Researcher: Let's start with the two chains. The target is a SUN domain-containing protein from Pentapetalae, possibly just one domain of it: MNHGVHRNAERMLKPSFGEPGQCFPLKGSSGFVVIRLRAAIVPEAITLEHVAQSVAYDRSSAPKHCRVSGWFQGHKGLETETVDNMLLLTDFTYDLEKSNAQTFNVLDEIRSSVVDTVRFDFSSNHGSPSHTCIYRLRVHGHEPKSVPLIPADS
The binder is a 70-residue minibinder, and it starts as: MYYIIYYNNKKGGDNMIRFINEGDIIVAEVYIDGELIDPDIPPFETYQDAIDYLLEKYEDEYPELFEIFR

Computed backbone of the complex, before any changes:
């Protein structure tokens, strides 16, 4: 059985953004957030959740066309110039007619990459003209054998 | 602990807001020209409470920093 790094262990090691019942509101139907992970990981999958279907309160604010990218920031201060080593992890469409929690695999090409920071972009939502809510984004993966070495200065 | 980092402007002299989720509280920080400008911001129970507080206190001085919430 393939239980090493299995879902339960992975969930215990993975940071999550947002909590059930707490919307992080972003103006409009497109935007992004940057999330610093609790620990560096080799990413394997991304889960996006919206408010539970049993609540069904405001599902139009769910992100729709999404993209998740990641990189290793390390101990750079607050000013992050992120983009020279940003890797596309996955892109997807979140579908309100499917399960509330939807999981998307990270692209095969980057399986050995280590990240500690992710950027979640959405380019549309499910109909709200005013805002988009992010309730929970989870990044699944396993601990790397080593983190990228030094920064000269970063 | 989780960080949410927002950049209102790209590159060069960026101001930013950081939200730190410590499990049962949200800590909010505002950086102007790289310096934390209000170390006495109280903790909050939700992101919306933190955002509302920051809007009331800082939006007039730094309107571009809060565009993502309006």
């Amino acid at each position: 059985m393939n239980h090493g790094v299995h879902r339960n262990a992975e969930r215990m090691l993975k940071p999550s953004f947002g909590e059930p019942g707490q919307c992080f509101p972003l103006k409009g139907s497109s935007g992004f957030v940057v999330i610093r992970l609790r620990a560096a990981i080799v990413p394997e999958a991304i889960t996006l959740e919206h408010v539970a279907q049993s609540v069904a309160y405001d599902r139009s604010s769910a992100p729709k066309h999404c993209r998740v990218s990641g990189w290793f920031q390390g101990h750079k201060g607050l000013e992050t110039e992120t983009v020279d080593n940003m890797l596309l992890l996955t892109d997807f469409t979140y579908d309100l007619e499917k399960s509330n929690a939807q999981t998307f695999n990270v692209l095969d090409e980057i399986r050995s990459s280590v990240v500690d920071t992710v950027r979640f972009d959405f380019s549309s939502n499910h109909g709200s003209p005013s805002h988009t809510c992010i309730y929970r984004l989870r990044v699944h993966g396993h601990e790397p054998k080593s983190v990228p070495l030094i920064p000269a200065d970063s | 602990m989780y960080y949410i980092i927002y950049y209102n402007n790209k590159k060069g002299g960026d101001n930013m807001i950081r939200f730190i989720n410590e499990g049962d509280i949200i800590v909010a920080e505002v950086y102007i020209d790289g310096e934390l400008i209000d170390p006495d911001i109280p903790p909050f129970e939700t992101y919306q409470d933190a955002i509302d507080y920051l809007l009331e206190k800082y939006e007039d001085e730094y309107p571009e920093l809060f565009e993502i919430f309006r």
Where does it sit?

Modeller: On two target strands and the loops beside them. One strand segment runs Phe24, Pro25, Leu26, Lys27; the other runs Phe32, Val33, Val34, Ile35, Arg36. Around them lie Gln22, Arg38, Leu78, Glu79 and Thr80. So the surface is largely greasy, with charge at its edges. In the starting model, the binder's first strand pairs with the target through a backbone hydrogen bond from Ile5 to Val34. Binder Phe19, Tyr47 and Phe69 all rest against target Phe24, and Ile51 covers Pro25. Keep in mind that nothing here was measured in a lab: the structures are computed, and each effect is called from a structure prediction model's confidence in the interface. Whether any of these designs really binds is unknown.

Researcher: Trial 1 is Met1→Leu + Tyr7→Phe. Met1 only grazes target Arg38, while loop residue Tyr7 uses its side chain to hydrogen-bond the backbone of Leu78. What would you expect if both mutations were applied and tested against the target?

Modeller: Expect stronger binding, probably; that is the prediction, and the pair becomes the running best. Phe7 now packs against Val34, Thr80 and Glu81, and Leu1 rests on Arg38, with the whole binder shifting somewhat. Losing the hydroxyl may let the ring settle on nonpolar surface, but the two mutations aren't separated here.

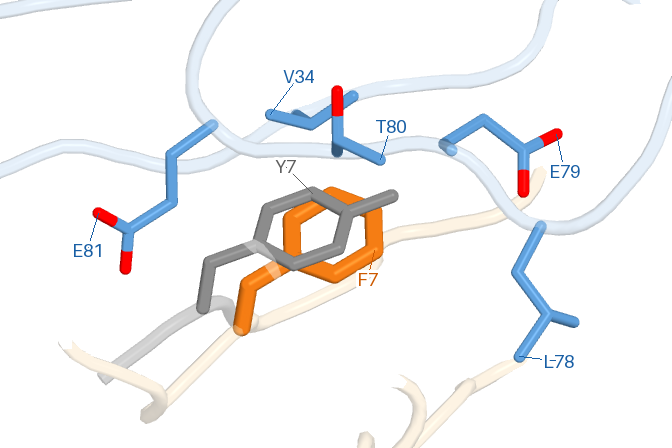
Tyr7→Phe in close-up, old side chain gray, new one orange, with target Val34, Leu78, Glu79, Thr80 and Glu81 in blue. Here and below, any dashes link polar atoms that lie close in one sampled model; only those that persist from model to model count as bonds in the text.

Researcher: Trial 2 is Asp24→Glu + Phe69→Tyr. Asp24 has no lasting contact with the target; Phe69, on the second helix, packs against target Phe24. Does this leave binding unchanged?

Modeller: No, predicted binding goes down, and the running best stays. The model doesn't settle on a reliable placement for either new side chain, so there are no contacts to interpret. A hydroxyl added beside greasy Phe24 could be unwelcome, though Asp24→Glu came along and may share the blame.

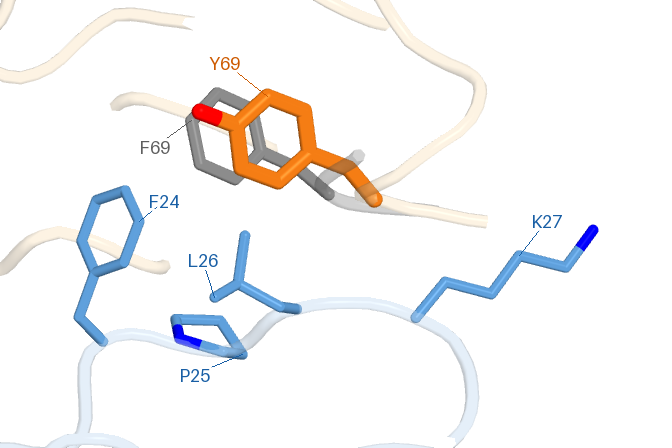
Phe69→Tyr in close-up, with target Phe24, Pro25, Leu26 and Lys27.

Researcher: Trial 3 is Glu67→Ser, also on the second helix. Glu67 just brushes target Lys27. Would swapping the running best for this variant improve our predicted hit?

Modeller: No, it's a lateral change by prediction, so the running best stays. Ser67 has no steady contact with the target, and Met16 loses its packing on Leu78. Glu67 was contributing little contact to begin with, which probably explains why so little changes, even though its charge is opposite to that of Lys27.

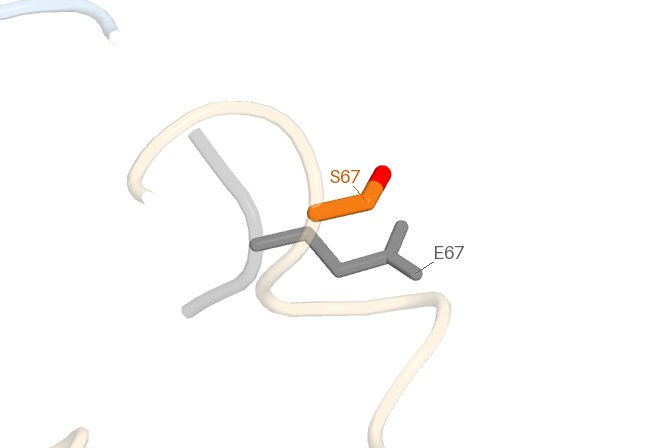
Glu67→Ser in close-up; no target residue is close enough to be drawn.

Researcher: Trial 4 is Tyr6→Val, in the binder's first strand. Tyr6 has no steady contact with the target. Judge the variant: does binding drop?

Modeller: No, it climbs in the prediction, and Val6 is carried forward. The new side chain lightly touches target Val33, a match of nonpolar with nonpolar. Elsewhere, binder Arg18 gains a salt bridge with target Glu79, while Glu45 loses its backbone hydrogen bond to Gln22. The new charge pair may matter more than Val6's own slight contact, but that is an inference.

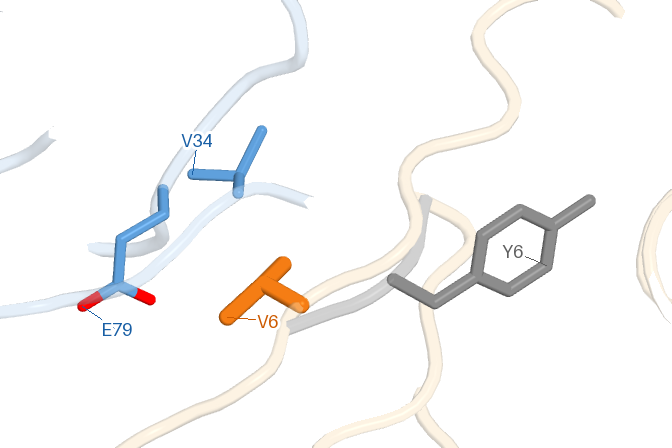
Tyr6→Val in close-up, with target Val34 and Glu79.

Researcher: Trial 5 is Gln48→Leu, on the first helix. Gln48 skims target Pro25. Would this tighten or loosen the grip?

Modeller: Neither, likely; predicted binding is about the same, so Gln48 stays. Leu48 does pack more fully against Pro25. That is reasonable greasy contact, yet it brings no visible gain, perhaps because Ile51 already covers that proline.

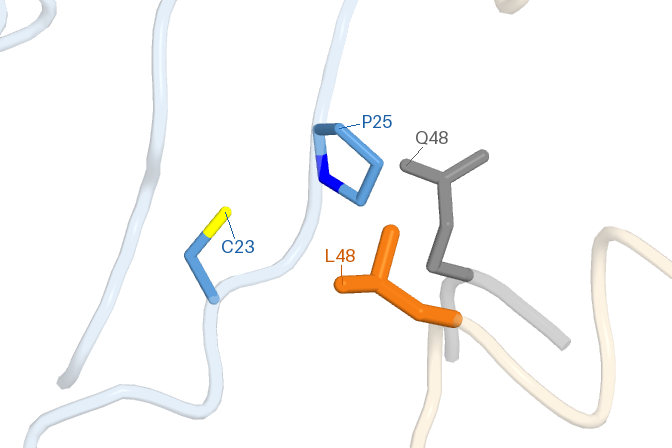
Gln48→Leu in close-up, with target Cys23 and Pro25.

Researcher: Trial 6 is Glu45→Met + Glu67→Ser. Glu45, in a loop, now has no steady target contact, and Glu67 still only brushes Lys27. Would you call the result a stronger or weaker binder?

Modeller: Stronger, by prediction, and both mutations join the running best. Met45 lightly touches target Gln22, Ser67 stays near Lys27, and Thr46 now packs against Gln22. Ile68 gives up its packing on Leu26. Since Glu67→Ser alone was neutral in trial 3, Met45 is the likelier contributor, but that earlier test used a different background and Met45 was never tried alone.

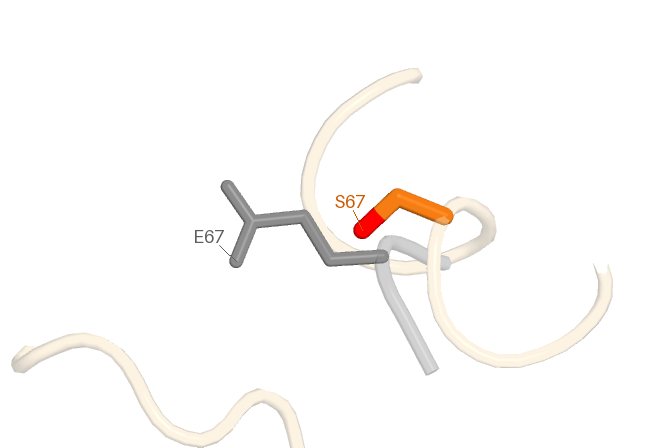
Glu67→Ser in close-up, alongside a second mutation elsewhere; no target residue is close enough to be drawn.

Researcher: Trial 7 is Thr46→Asn + Phe69→Trp. Thr46 packs against target Gln22, and Phe69 against target Phe24. What would you expect?

Modeller: Expect weaker binding, likely; the running best stays. Asn46 keeps its place on Gln22. Trp69 reaches both Phe24 and Pro25, and its side chain hydrogen-bonds the backbone of Pro25. But Val6 loses Phe24, and Tyr47 loses its backbone hydrogen bond to Gln22. The larger ring may crowd its neighbours, though the pair isn't separated. It's a useful warning that more contact at one residue needn't mean a better interface.

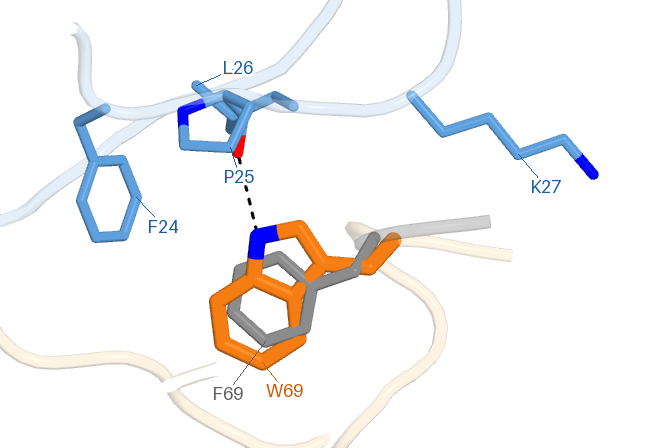
Phe69→Trp in close-up, with target Phe24, Pro25, Leu26 and Lys27.

Researcher: Trial 8 is Asn21→Ala, in the second strand. Asn21 has no steady contact with the target. Does the mutation leave binding unchanged?

Modeller: No, predicted binding goes down, so Asn21 stays. Ala21 touches nothing steadily either, and Tyr3 even gains hydrogen bonds to target Arg36 and Glu79. The contacts don't explain the loss. Asn21 may matter to the binder's own fold, but nothing here shows that directly.

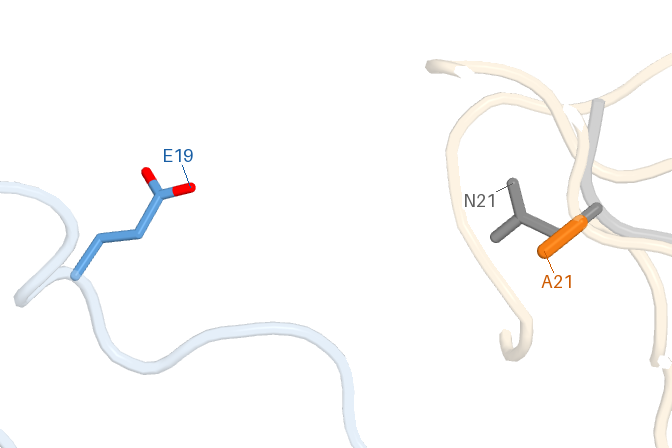
Asn21→Ala in close-up, with target Glu19.

Researcher: Trial 9 is Phe19→Gly, also in the second strand. Phe19 packs against target Phe24. Would this variant improve our hit?

Modeller: No, a setback, and a large one in the prediction. Phe19 stays. The model no longer gives a placement it trusts, so the new contacts can't be read. Glycine has no side chain to offer, so the aromatic surface facing Phe24 is simply gone, which is the likely reason.

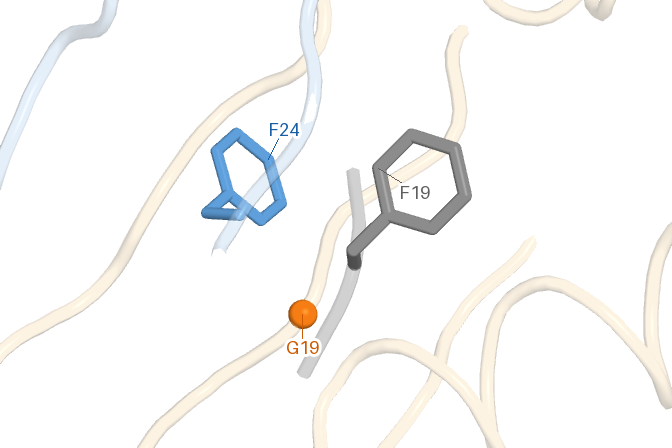
Phe19→Gly in close-up, with target Phe24.

Researcher: Trial 10 is Ile5→Trp + Thr46→Gln. Ile5 shares backbone hydrogen bonding with Val34 and packs against Val34 and Glu79; Thr46 packs against Gln22. Does binding to the target drop?

Modeller: Yes, it drops a long way in the prediction, and the running best stays. Trp5 keeps the backbone pairing and packs on Val34 and Leu78, while Gln46 only skims Pro20 and Gln22. The binder shifts, Phe7 comes away from Glu79 and Thr80, and the Arg18 salt bridge with Glu79 is lost. Trp5 is much bulkier than isoleucine and may force that shift, but Gln46 can't be ruled out.

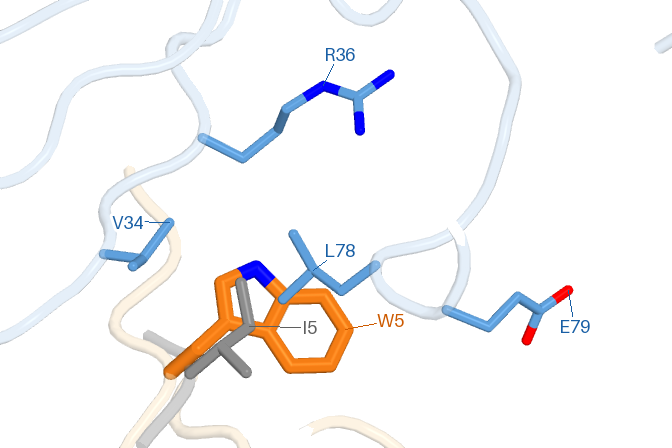
Ile5→Trp in close-up, with target Val34, Arg36, Leu78 and Glu79.

Researcher: Trial 11 is Tyr31→Leu + Ile51→Ser. Tyr31, in the third strand, packs against target Leu78; Ile51, on the first helix, packs against Pro25. Would this tighten or loosen the grip?

Modeller: Loosen it, and severely, by prediction. Neither mutation is kept. No trustworthy placement emerges, so the contacts can't be compared. Serine is small and polar where isoleucine covered a proline, and Tyr31 loses its aromatic ring in the same step; the trial can't apportion the damage.

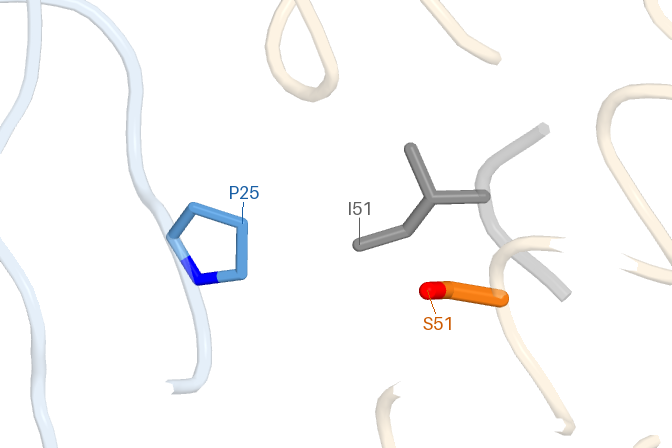
Ile51→Ser in close-up, made together with Tyr31→Leu, with target Pro25.

Researcher: Trial 12 is Leu1→Met + Ala28→Val. Leu1 now only grazes Arg38, and Ala28, in the third strand, has no steady contact with the target. Stronger or weaker?

Modeller: Stronger, by prediction, and both are carried forward, which returns position 1 to its original methionine. Met1 grazes Arg38 just as Leu1 did, and Val28 still touches nothing steadily. Met16 gains packing on Thr80, but Phe7 loses Glu81, Tyr31 loses Leu78 and Arg70 loses its backbone hydrogen bond to Lys27. On balance the contacts don't account for the gain, and neither mutation can claim it.

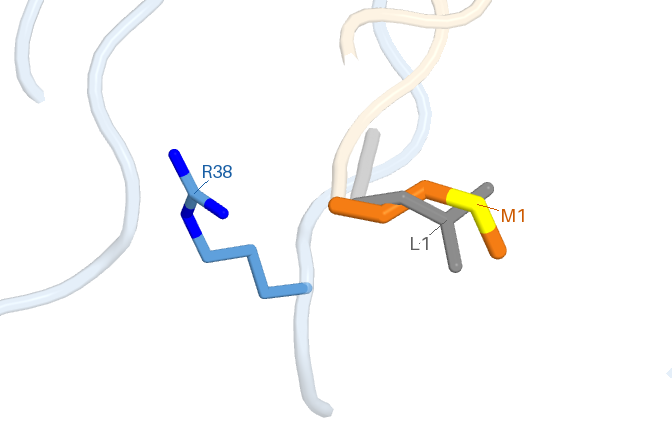
Leu1→Met in close-up, with target Arg38.

Researcher: Trial 13 is Tyr3→Ile, in the first strand. Tyr3 pairs backbone to backbone with target Arg36 and packs against it. What would you expect?

Modeller: Expect stronger binding, probably, so Ile3 enters the running best. It keeps the same backbone pairing and still packs against Arg36. With the listed contacts identical, they can't explain the improvement; what they do show is that this spot doesn't need an aromatic ring or a hydroxyl.

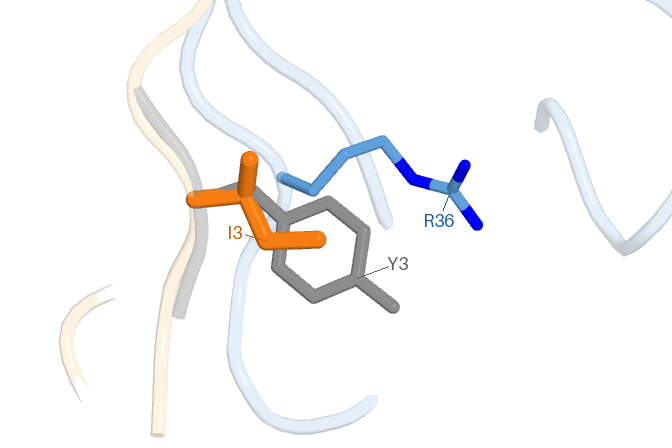
Tyr3→Ile in close-up, with target Arg36.

Researcher: Trial 14 is Phe7→Val. Phe7 packs against Phe32, Val34 and Thr80. Does the mutation leave binding unchanged?

Modeller: No, predicted binding goes down, and by a lot. Phe7 stays. Val7 has no steady contact with the target, the binder shifts, and Tyr47 loses its backbone hydrogen bond to Gln22, though Tyr31 regains Leu78. Valine is nonpolar too, so size is the likely issue: it is too small to fill the space the ring held.

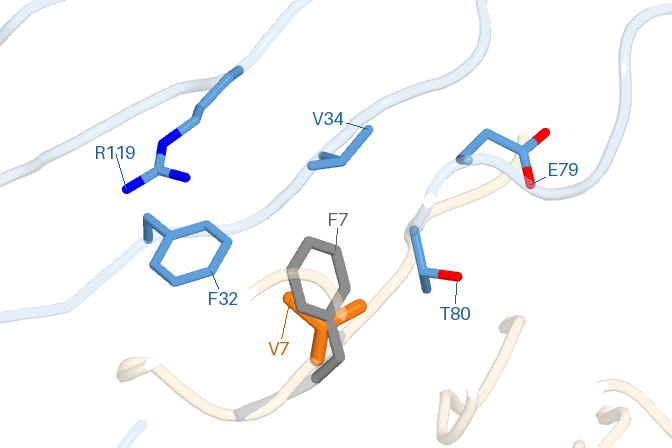
Phe7→Val in close-up, with target Phe32, Val34, Glu79, Thr80 and Arg119.

Researcher: Trial 15 is Arg70→Met, at the binder's last residue. Arg70 lightly touches target Lys27. Would this swap improve our hit?

Modeller: No, a setback by prediction, so Arg70 stays. Yet Met70 makes more contact, packing on Lys27, Ser130 and His131. Tyr47 does lose its backbone hydrogen bond to Gln22, but the contacts give no clear reason for the drop. Once again, added touching doesn't guarantee a gain.

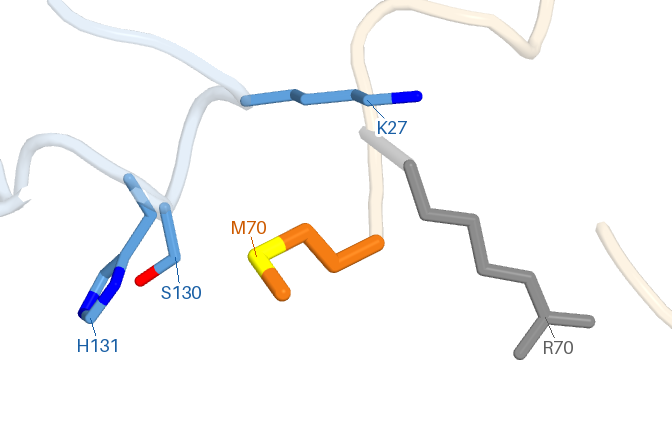
Arg70→Met in close-up, with target Lys27, Ser130 and His131.

Researcher: Trial 16 is Ile51→Ser, this time alone. Ile51 packs against Pro25. Does binding drop?

Modeller: Yes, it drops in the prediction, and Ile51 stays. Ser51 barely reaches Pro25. Phe7 gains Glu79 and Glu81, and Val6 gains Leu26, but Phe69 loses Phe24, Asn9 loses Phe32 and Met16 loses Thr80. A small polar side chain is a poor cover for a proline, which fits the result. It also suggests that Ile51→Ser contributed to the collapse in trial 11, though the background differs.

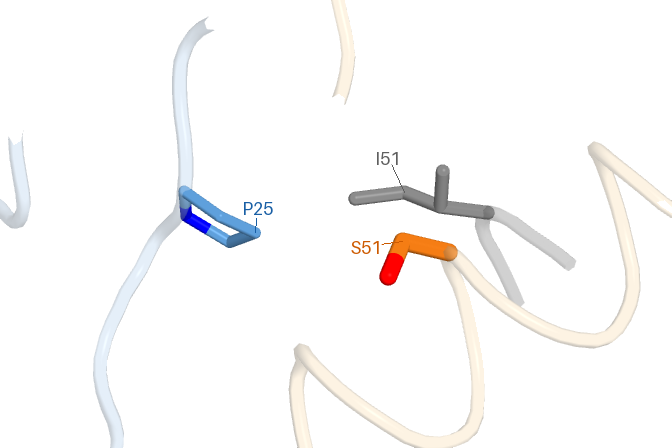
Ile51→Ser in close-up, made alone, with target Pro25.

Researcher: Trial 17 is Tyr47→Ile, on the first helix. Tyr47 makes a backbone hydrogen bond to Gln22 and packs against Gln22 and Phe24. Tighten or loosen?

Modeller: Neither, likely; predicted binding is about the same, and Tyr47 stays. Ile47 keeps the packing on Phe24 but loses both contacts with Gln22. Greasy cover over Phe24 may be what counts here. It also means that losing this backbone hydrogen bond is a weak explanation for the drops in trials 14 and 15.

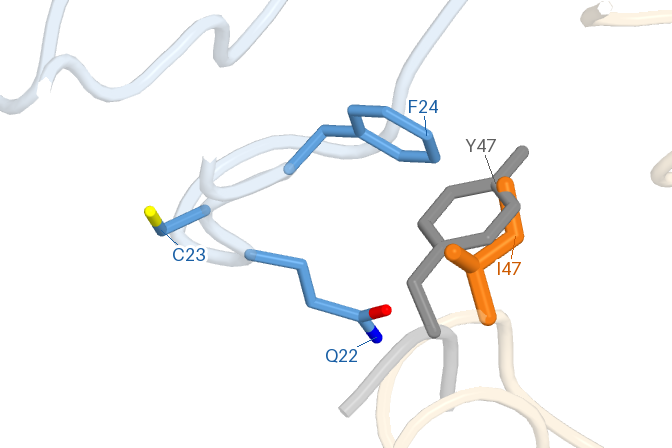
Tyr47→Ile in close-up, with target Gln22, Cys23 and Phe24.

Researcher: Trial 18 is Gly34→Ile + Ile51→Phe. Gly34, in a loop, lightly touches Leu78; Ile51 packs against Pro25. Stronger or weaker?

Modeller: Weaker, and by a wide margin in the prediction; the running best stays. Ile34 packs on Leu78, Phe51 covers both Phe24 and Pro25, and Arg70 gains His131, while Asn9 loses Phe32. So the contacts mostly grow as the prediction falls. Added bulk may not fit at one or both sites, but the trial doesn't say which.

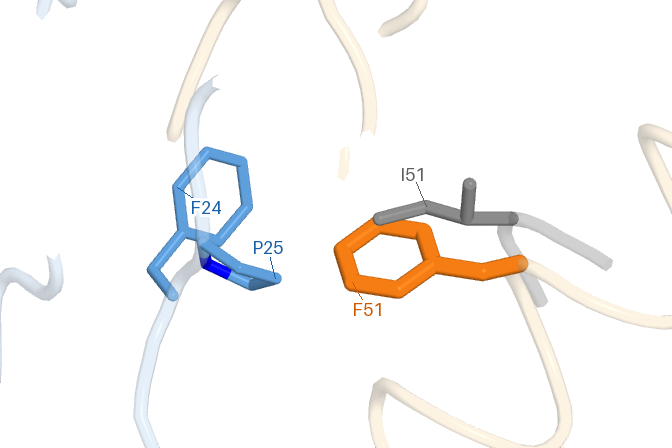
Ile51→Phe in close-up, with target Phe24 and Pro25.

Researcher: Trial 19 is Ile5→Val. Ile5 pairs with Val34 through the backbone and packs against Val34, Arg36 and Glu79. What would you expect?

Modeller: Expect roughly unchanged binding, so Ile5 stays. Val5 keeps the backbone pairing and the packing on Glu79, but not the packing on Val34 or Arg36. The two side chains are close in size and both nonpolar, which probably explains the tie.

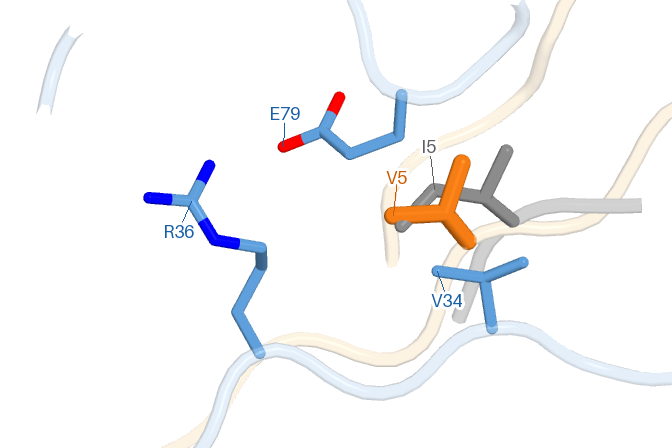
Ile5→Val in close-up, with target Val34, Arg36 and Glu79.

Researcher: Which design is the overall best, then?

Modeller: The running best after trial 13, which is predicted to be far better than the start. It carries Tyr3→Ile, Tyr6→Val, Tyr7→Phe, Ala28→Val, Glu45→Met and Glu67→Ser: MYIIIVFNNKKGGDNMIRFINEGDIIVVEVYIDGELIDPDIPPFMTYQDAIDYLLEKYEDEYPELFSIFR

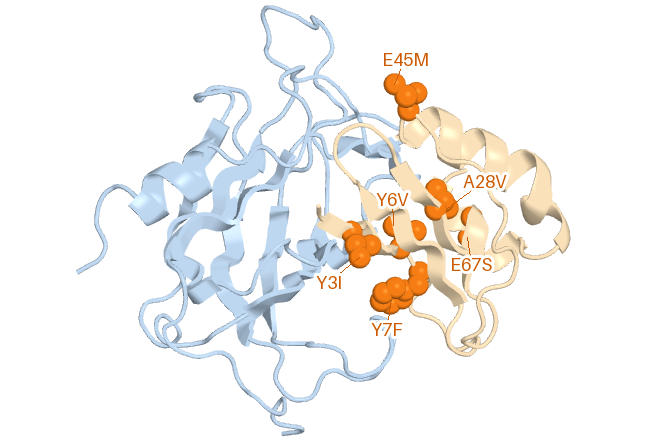
The whole final complex, target pale blue and binder pale orange, with the side chains that differ from the start as orange spheres.

Researcher: What does this target want from a binder?

Modeller: The predictions favor a first strand that pairs with Val34 and Arg36 and carries modest nonpolar side chains: isoleucine over tyrosine at 3, valine over tyrosine at 6, and isoleucine or valine at 5. Tryptophan at 5 fell badly, though alongside another mutation.

Position 7 wants a phenylalanine against Phe32, Val34 and Thr80. Valine there is clearly too little, while the gain over tyrosine came with a change at position 1. Around target Phe24, keep Phe19, since glycine is ruinous, and keep Phe69, since tyrosine and tryptophan both did worse, each with a partner mutation. Position 47 is more forgiving and accepts isoleucine. Over Pro25, keep Ile51: serine alone weakens the prediction, and phenylalanine failed in a pair.

Arg18 facing Glu79 is a sensible charge match, but it was never mutated. Arg70 and Asn21 are better kept, even though the contacts don't say why. Met45 and Val28 came in with improvements, but neither was tested alone.

What to avoid is stripping nonpolar cover from Phe24 or Pro25, shrinking the ring at position 7, and assuming that a bigger side chain with more contacts must be better. Trials 7, 15 and 18 all predict otherwise.